The target is the glucose-specific phosphotransferase enzyme IIA component from Bacillota.

Target sequence: MFKNFFKKDNKPLKDRNVELFNPVDGEVVSLEKVPDEVFSQKMLGDGFAIMPTGEKIYSPIGGEIKVLFPTLHAISIESKEGLEILIHIGIDTVELDGKGFESNIKLGDQVKAGDLLVSFDKNIIEDSGKDTITPIVITNMDQVKELNIEYGIKKANEKIADVKLN

Starting minibinder: SDEEEIEALERKIAALAAFIERLEREVEEERGSGGPEEAERRLRAAVRTHGELLQILMQLLAQRLARQ

In silico complex, binder last:
Amino acid sequence: MFKNFFKKDNKPLKDRNVELFNPVDGEVVSLEKVPDEVFSQKMLGDGFAIMPTGEKIYSPIGGEIKVLFPTLHAISIESKEGLEILIHIGIDTVELDGKGFESNIKLGDQVKAGDLLVSFDKNIIEDSGKDTITPIVITNMDQVKELNIEYGIKKANEKIADVKLN
Amino acid sequence: SDEEEIEALERKIAALAAFIERLEREVEEERGSGGPEEAERRLRAAVRTHGELLQILMQLLAQRLARQ
Repeated sequence: MFKNFFKKDNKPLKDRNVELFNPVDGEVVSLEKVPDEVFSQKMLGDGFAIMPTGEKIYSPIGGEIKVLFPTLHAISIESKEGLEILIHIGIDTVELDGKGFESNIKLGDQVKAGDLLVSFDKNIIEDSGKDTITPIVITNMDQVKELNIEYGIKKANEKIADVKLN
Repeated sequence: SDEEEIEALERKIAALAAFIERLEREVEEERGSGGPEEAERRLRAAVRTHGELLQILMQLLAQRLARQ
């Protein structure tokens, strides 16, 4: 009589954790500091914002590029766990029509945490009178049981958030 | 579930669309009152900015619907 060893997969855990890494050198602050009420009132979801000192945006998570604006200021990534992250570089920056933004990524690309997504020119944004503050928003908060964010001055690619999924 | 995410996206889209409609009414009120052109331009820029966010949500919704 043979025993059944073929069921070795770990069952799904109730505590599924996803780590988010800081996408850009800067200060991690509350979304409430964003000078746009759609972000600051969390109409798109919860998350954090970064007041950047760097000019390179790295992916905060592994996943697939699901949204990439032609102007390169807005990117959405879906992780393998199904978490949807919106990165919005600056406020009102769609009006720059891509001026100051540069990237080699394409819609549908697979990325890892720490992969370079977009470079931007802080001076071009600021010289146009726009804020460089960069919201990082989880757009599917219904999948999220708990979100813990480490605020303060952080370097790119430091772990800055833990997301506990339902 | 995908159904829960679709419903949540639909609610967000409706809320943002309503916000944009309020901004559009403010544009018309500013023009109709003869207010400064700069005030009207800032309101129009806000309409454009929030229209992009709506497009993002609609793309995310379309992707979820395509997975059914």

All structures and outcomes here are computed, with changes in binding predicted rather than measured.

## Round 1: Positions 12, 49 and 56

The binder changes K to M at position 12, T to Y at position 49 and I to Y at position 56. On the target, K12 touches L44 and hydrogen bonds to the T139 backbone, T49 bonds to D92, and I56 rests against V67, F69 and L86.

The combination is predicted to be strongly deleterious, so the starting sequence remains the working design. The binder docks differently, with Y49 against the target's D36, V38, F39 and H88, and Y56 reaching L68 and P70. The tyrosines may be too bulky for the original fit.

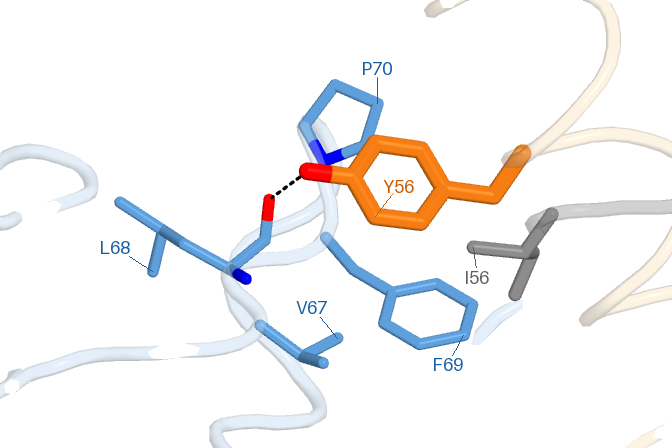
I to Y at position 56, with the old binder overlaid on the new pose: old side chain gray, new one orange, and target V67, L68, F69 and P70 blue. Each close-up shows one of several predicted models, with close polar atoms joined by dashes; the text goes by what most predictions agree on, which may be fewer bonds.

## Round 2: Positions 8 and 59

Next come A to Y at position 8 and Q to W at position 59. A8 grazes the target's D142, and Q59 lies against V67.

The variant ranks far lower. Y8 meets the target's N140 and D142, and W59 extends to L107, but these added contacts do not explain the drop.

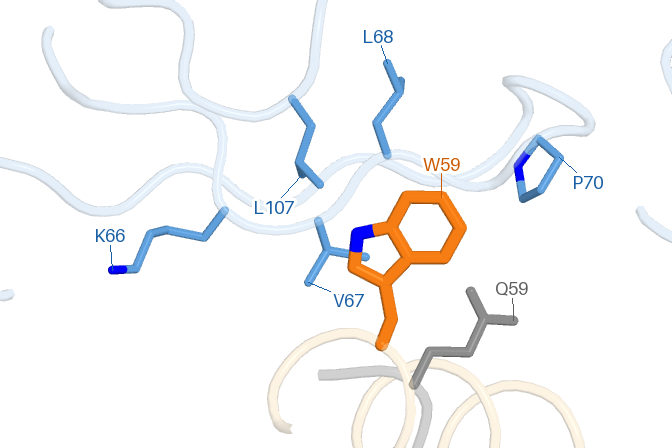
Q to W at position 59 near target V67 and L107, with the old binder overlaid on the new pose.

## Round 3: Positions 5 and 52

This round pairs E to T at position 5 with E to F at position 52. E5 hydrogen bonds to the target's Q143, while E52 sits between F69 and V94 and bonds to H73 and H88.

The pair is predicted to destabilize the complex severely. The binder cannot be placed reliably, so new contacts are unknown. Phenylalanine's inability to hydrogen bond with the histidines is one plausible cause.

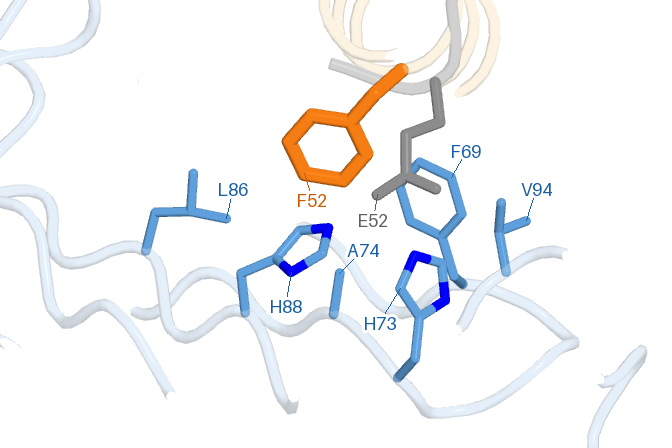
E to F at position 52, with target F69, H73, H88 and V94.

## Round 4: Positions 5 and 67

The mutations are E to I at position 5, removing the partner of the target's Q143, and R to E at position 67, replacing a salt bridge to E78.

The design falls far down the ranking. In a shifted pose, I5 touches the target's E84, E67 has no lasting partner, and the binder's D2 approaches E78. Repulsion from this acidic patch may contribute.

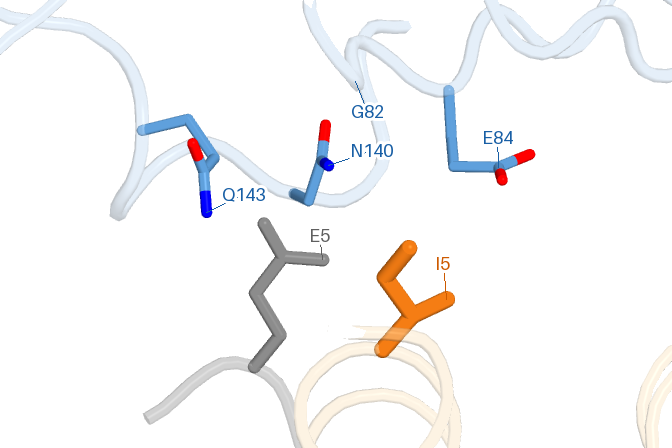
E to I at position 5, with target E84, N140 and Q143.

## Round 5: Positions 5 and 48

Here the binder takes E to Q at position 5 and R to N at position 48. E5 bonds to the target's Q143; R48 bonds to the V94 backbone, touches E95 and forms a salt bridge with D97.

The pair is predicted to be beneficial, and both mutations enter the working design. The pose shifts, with Q5 hydrogen bonding to the target's E84, and N48 to D92 and E95. Neutral amides can donate hydrogen bonds to carboxylates, which probably suits both sites, though their contributions cannot be separated.

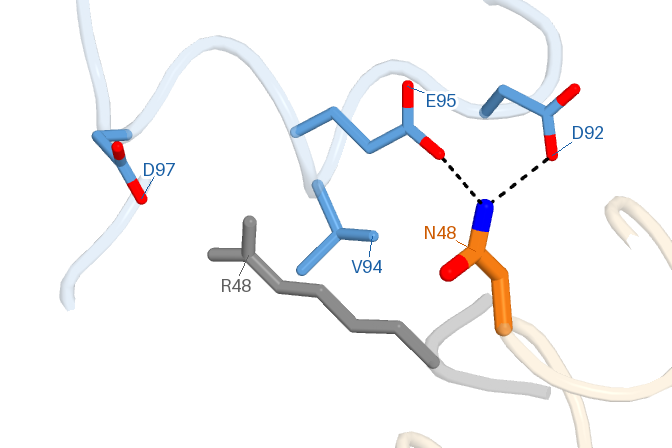
R to N at position 48, with target D92, V94, E95 and D97.

## Round 6: Positions 41, 44 and 55

The second helix receives R to I at position 41, R to H at position 44 and Q to L at position 55. On the target, R41 bonds to the P35 backbone, R44 pairs with E95 near the like-charged K130, and Q55 touches F69.

This variant ranks lower. H44 still bonds to the target's E95 and L55 still meets F69, but I41 makes no stable contact. Giving up both arginines may weaken attraction to this acidic surface.

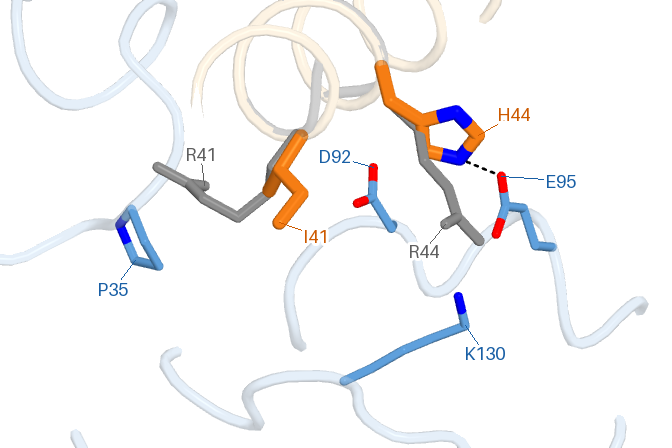
R to H at position 44 and R to I at position 41, with target P35, E95 and K130.

## Round 7: Positions 5, 42 and 52

This set is Q to L at position 5, R to Q at position 42 and E to M at position 52. The old residues bond to the target's E84, E37 and histidine pair (H73 and H88), respectively.

The predicted effect is strongly deleterious. L5 and M52 stay in contact but lose their hydrogen bonds, while Q42 trades a salt bridge for a bond to the target's E37 backbone. Greasy contact seems a poor substitute for polar pairing here.

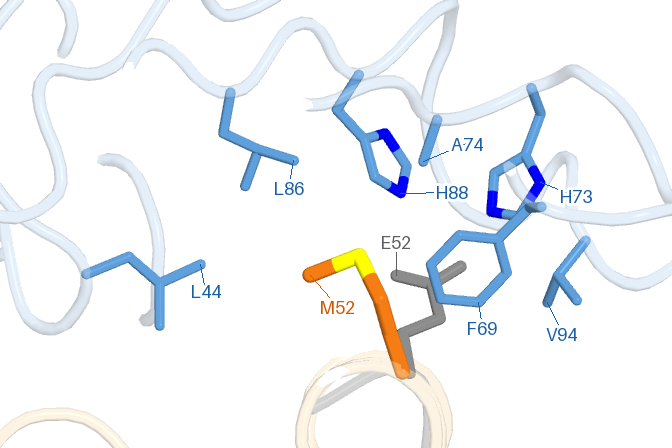
E to M at position 52, with target F69, H73, L86 and H88.

## Round 8: Positions 12, 48 and 55

Now come K to N at position 12, N to Y at position 48 and Q to D at position 55. K12 bonds to the target's backbone at L44 and T139, N48 bonds to D92 and E95, and Q55 touches F69.

The result ranks much lower. The pose shifts, and although Y48 and D55 keep their neighbors, the hydrogen bonds from positions 12 and 48 vanish. Asparagine is probably too short to stand in for lysine.

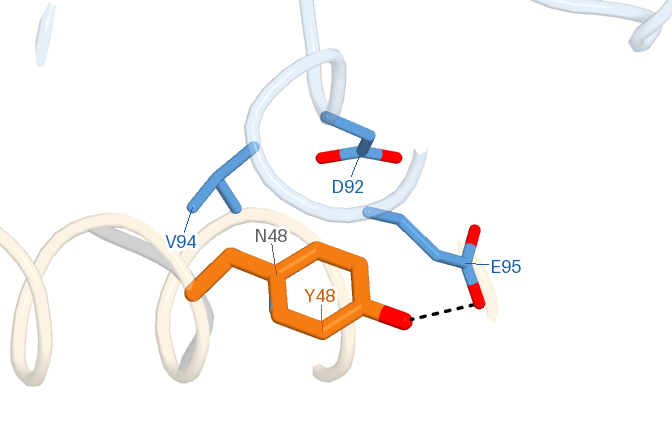
N to Y at position 48, with target D92, V94 and E95.

## Round 9: Positions 5, 42 and 52

The binder swaps Q to N at position 5, R to N at position 42 and E to Y at position 52. Their original partners on the target include E84, E37 and the two histidines, respectively.

Together they are predicted to destabilize the complex greatly, and no dependable docking emerges. The echo of round 3 suggests that an aromatic ring fits badly at position 52, though neither round isolates it.

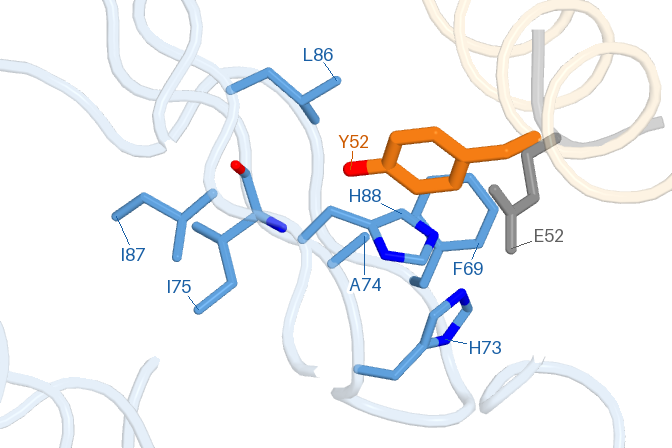
E to Y at position 52 near target F69, H73 and H88, overlaid on the earlier design's pose.

## Round 10: Positions 44 and 45

Two neighbors change, R to T at position 44 and A to R at position 45. R44 forms a salt bridge with the target's E95, and A45 touches D36.

The exchange is predicted to be neutral and is not kept. T44 hardly reaches the target, while R45 lies along P35, D36, I91 and D92, taking over the P35 backbone bond from the binder's R41. Gains and losses may cancel.

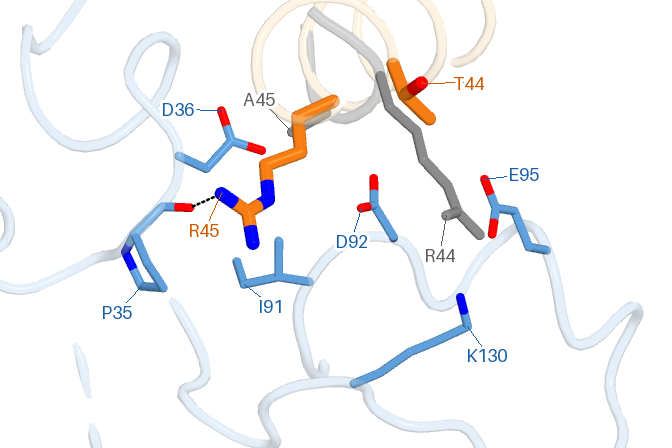
A to R at position 45 and R to T at position 44, with target P35, D36, D92 and E95.

## Round 11: Positions 15, 19 and 60

This round makes A to M at position 15, F to M at position 19 and L to F at position 60. On the target, A15 brushes M43, F19 covers E37 and M43, and L60 leans on K66.

The variant ranks below the working design. Both methionines contact the target's M43, but F60 moves to V67, and the binder's D2 and Q63 lose contacts with K66. Disturbance around K66 may be the cost.

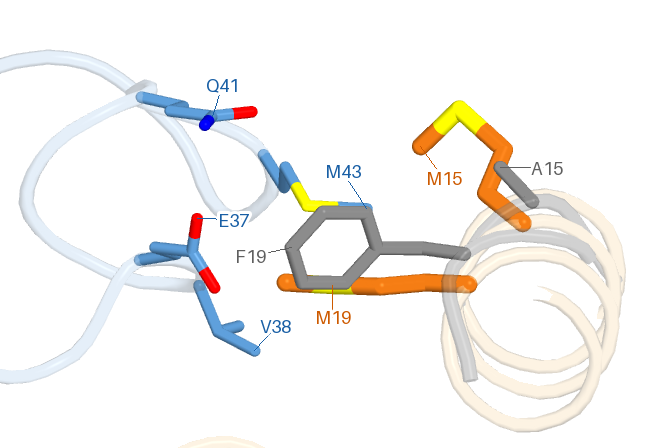
F to M at position 19 and A to M at position 15, with target E37, V38 and M43.

## Round 12: Positions 2, 23 and 48

The mutations are D to Y at position 2, L to P at position 23 and N to A at position 48. D2 pairs with the target's K66, L23 skims E37, and N48 bonds to D92 and E95.

The prediction is strongly deleterious. The binder adopts another pose, where none of the new residues engages firmly. Proline may disrupt the first helix, and alanine cannot supply asparagine's hydrogen bonds.

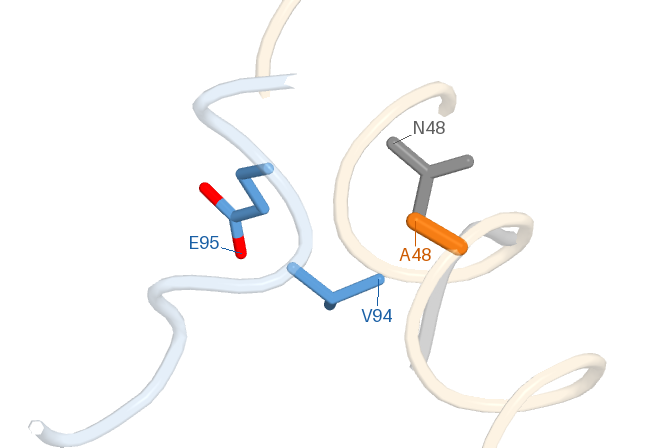
N to A at position 48 near target V94 and E95, with the old binder overlaid on the new pose.

## Round 13: Positions 15, 41 and 45

Next are A to V at position 15, R to S at position 41 and A to Y at position 45. A15 lightly touches the target's M43, R41 bonds to the P35 backbone, and A45 meets D36.

The design ranks lower. V15 adds little and S41 loses contact. Y45 covers the same target residues as R45 in round 10 but does not replace the P35 bond, which may explain the difference.

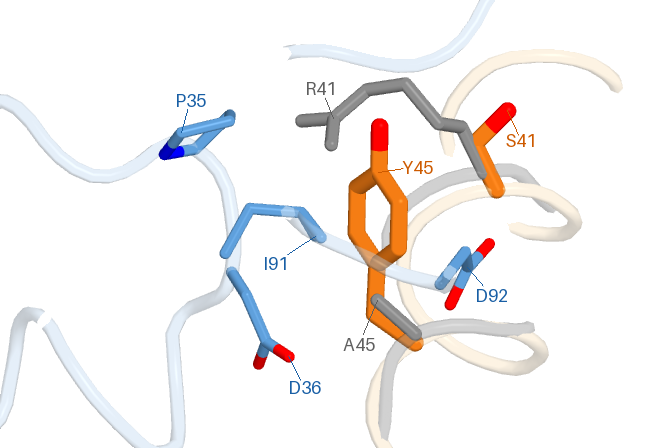
A to Y at position 45 and R to S at position 41, with target P35, D36, I91 and D92.

## Round 14: Positions 44, 52 and 55

The binder takes R to W at position 44, E to N at position 52 and Q to N at position 55. R44 pairs with the target's E95, E52 bonds to both histidines, and Q55 touches F69.

These mutations are predicted to destabilize the complex. In a shifted pose, W44 has no steady partner and N55 stays on the target's F69. N52 bonds to H73 but not H88, hinting that an amide serves this site less well than a carboxylate.

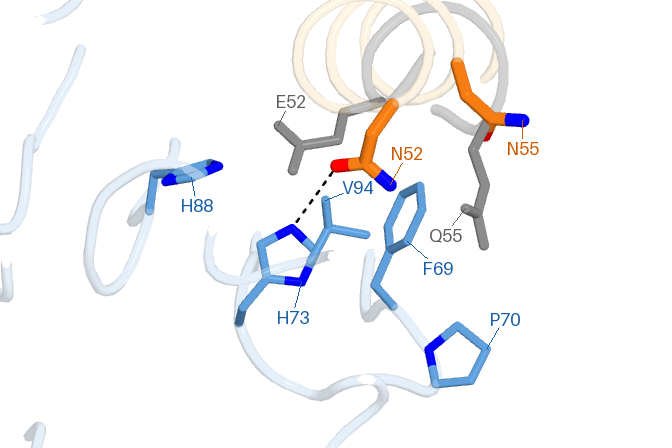
E to N at position 52 and Q to N at position 55, with target F69, H73 and H88.

## Round 15: Positions 19 and 63

This pair is F to N at position 19 and Q to D at position 63. F19 rests on the target's E37 and M43, and Q63 bonds to the K66 backbone.

The ranking is essentially unchanged, and the working design stands. As the pose shifts, N19 hydrogen bonds to the target's E37. D63 gains a salt bridge with K66, perhaps offset by repulsion from nearby E78.

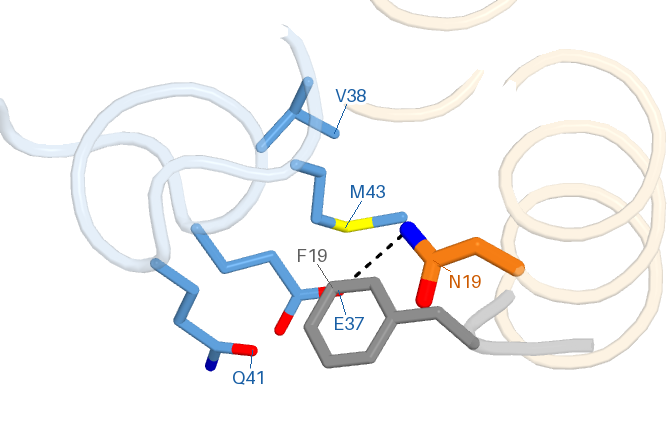
F to N at position 19, with target E37, V38 and M43.

## Round 16: Positions 16, 45 and 52

The changes are L to A at position 16, A to T at position 45 and E to D at position 52. On the target, L16 touches V38 and M43, A45 touches D36, and E52 bonds to H73 and H88.

The set is predicted to stabilize the complex, and all three mutations join the working design. A16 makes little contact, T45 adds a hydrogen bond to the target's D92, and D52 keeps both histidine bonds. The binder's T49 and I56 now reach the target's F39 and L86, suggesting that shorter side chains let the helix settle more snugly.

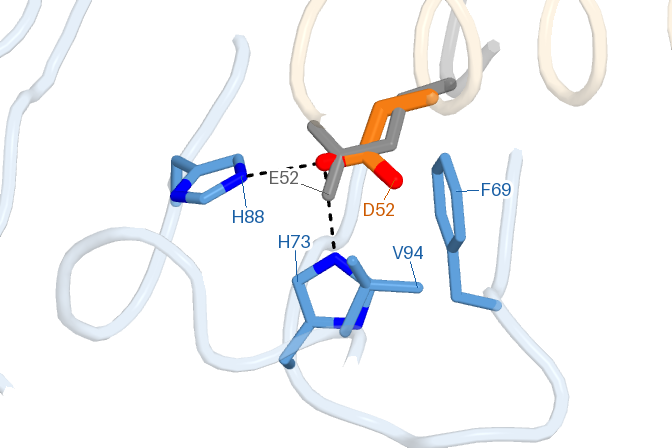
E to D at position 52, with target F69, H73, H88 and V94.

## Round 17: Positions 46 and 48

Here the mutations are A to L at position 46 and N to H at position 48. A46 grazes the target's V38, while N48 bonds to D92 and E95.

The pair is predicted to be deleterious. L46 reaches the target's E37, but H48 bonds only to D92, and the binder's R41 and R44 lose their bonds to P35 and E95. The larger residues may unsettle this polar network.

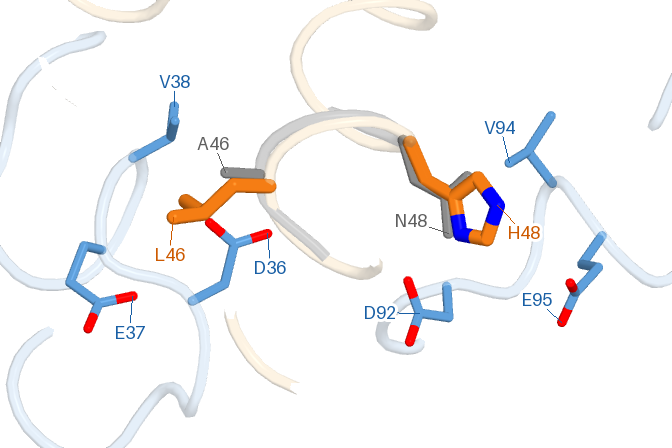
N to H at position 48 and A to L at position 46, with target E37, D92 and E95.

## Round 18: Positions 23 and 60

This round combines L to N at position 23 with L to K at position 60. L23 is at the fringe of the target's E37, and L60 lies against K66.

The variant ranks far lower, and its placement is too uncertain to read contacts from. Lysine could repel the target's K66, or losing the leucines could loosen the binder's own fold.

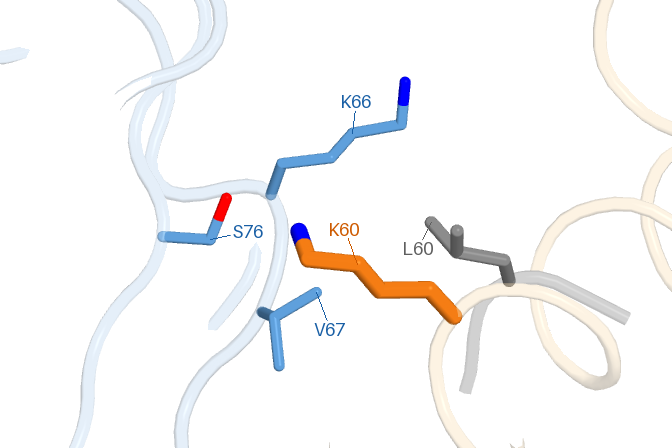
L to K at position 60 near target K66, V67 and S76, overlaid on the earlier design's pose.

## Round 19: Positions 19 and 55

The binder changes F to L at position 19 and Q to E at position 55. F19 touches the target's E37, and Q55 touches F69.

The mutations are predicted to be neutral and are not carried forward. L19 meets the target's E37 and M43, and E55 stays on F69. Both positions appear to tolerate some variation.

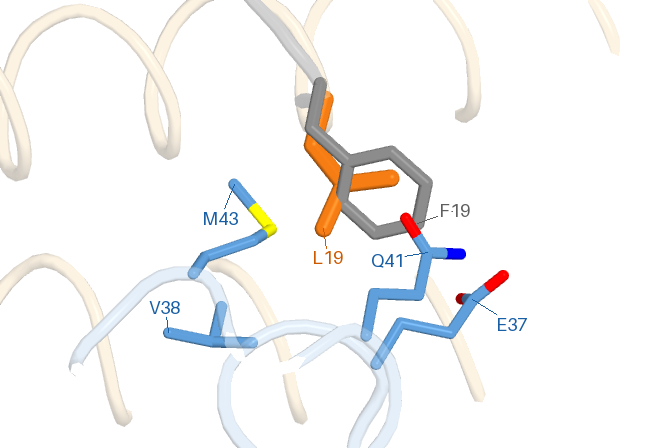
F to L at position 19, with target E37, V38 and M43.

## What this target wants

The best design comes from round 16. It carries Q5, A16, T45, N48 and D52, has a confidently predicted interface, and ranks far higher than the start.

Final sequence: SDEEQIEALERKIAAAAAFIERLEREVEEERGSGGPEEAERRLRTAVNTHGDLLQILMQLLAQRLARQ

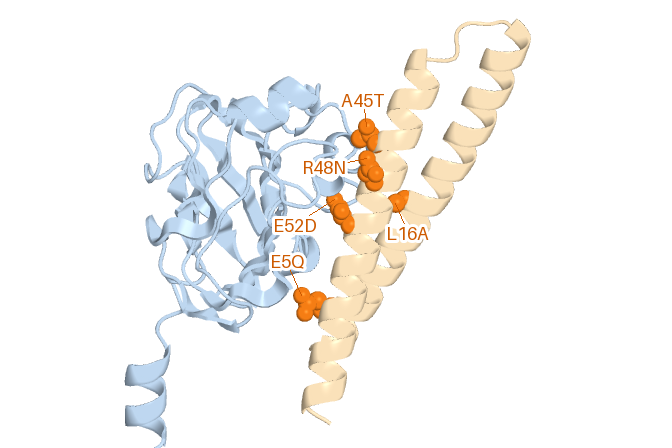
The final complex, with the target pale blue, the binder pale orange and side chains that differ from the start as orange spheres.

Mutations always came in groups, so preferences at single positions are inferences. The predictions favor an interface carried by the binder's second helix, with a carboxylate at position 52 bonding to the target's H73 and H88. Aspartate fills that role in the best design. Compact hydrogen-bond donors, T45 and N48, suit the target's acidic D92 and E95, with arginines at positions 41, 42 and 44 along the same acidic flank.

Moderately sized side chains at binder positions 49, 53 and 56 cover the target's hydrophobic V38, F39, L44, V67, F69 and L86, while leucine at position 60 rests against K66. On the first helix, the predictions favor glutamine at position 5 facing the target's E84 and a long lysine at position 12 reaching the T139 backbone. Binder positions 19, 55 and 63 look more forgiving.

The predictions argue against aromatic rings at binder positions 48, 49, 52, 56, 59 and 60, uncharged residues at position 52, and proline within the first helix. Here, well-matched polar partners and a close fit tend to rank higher than added bulk.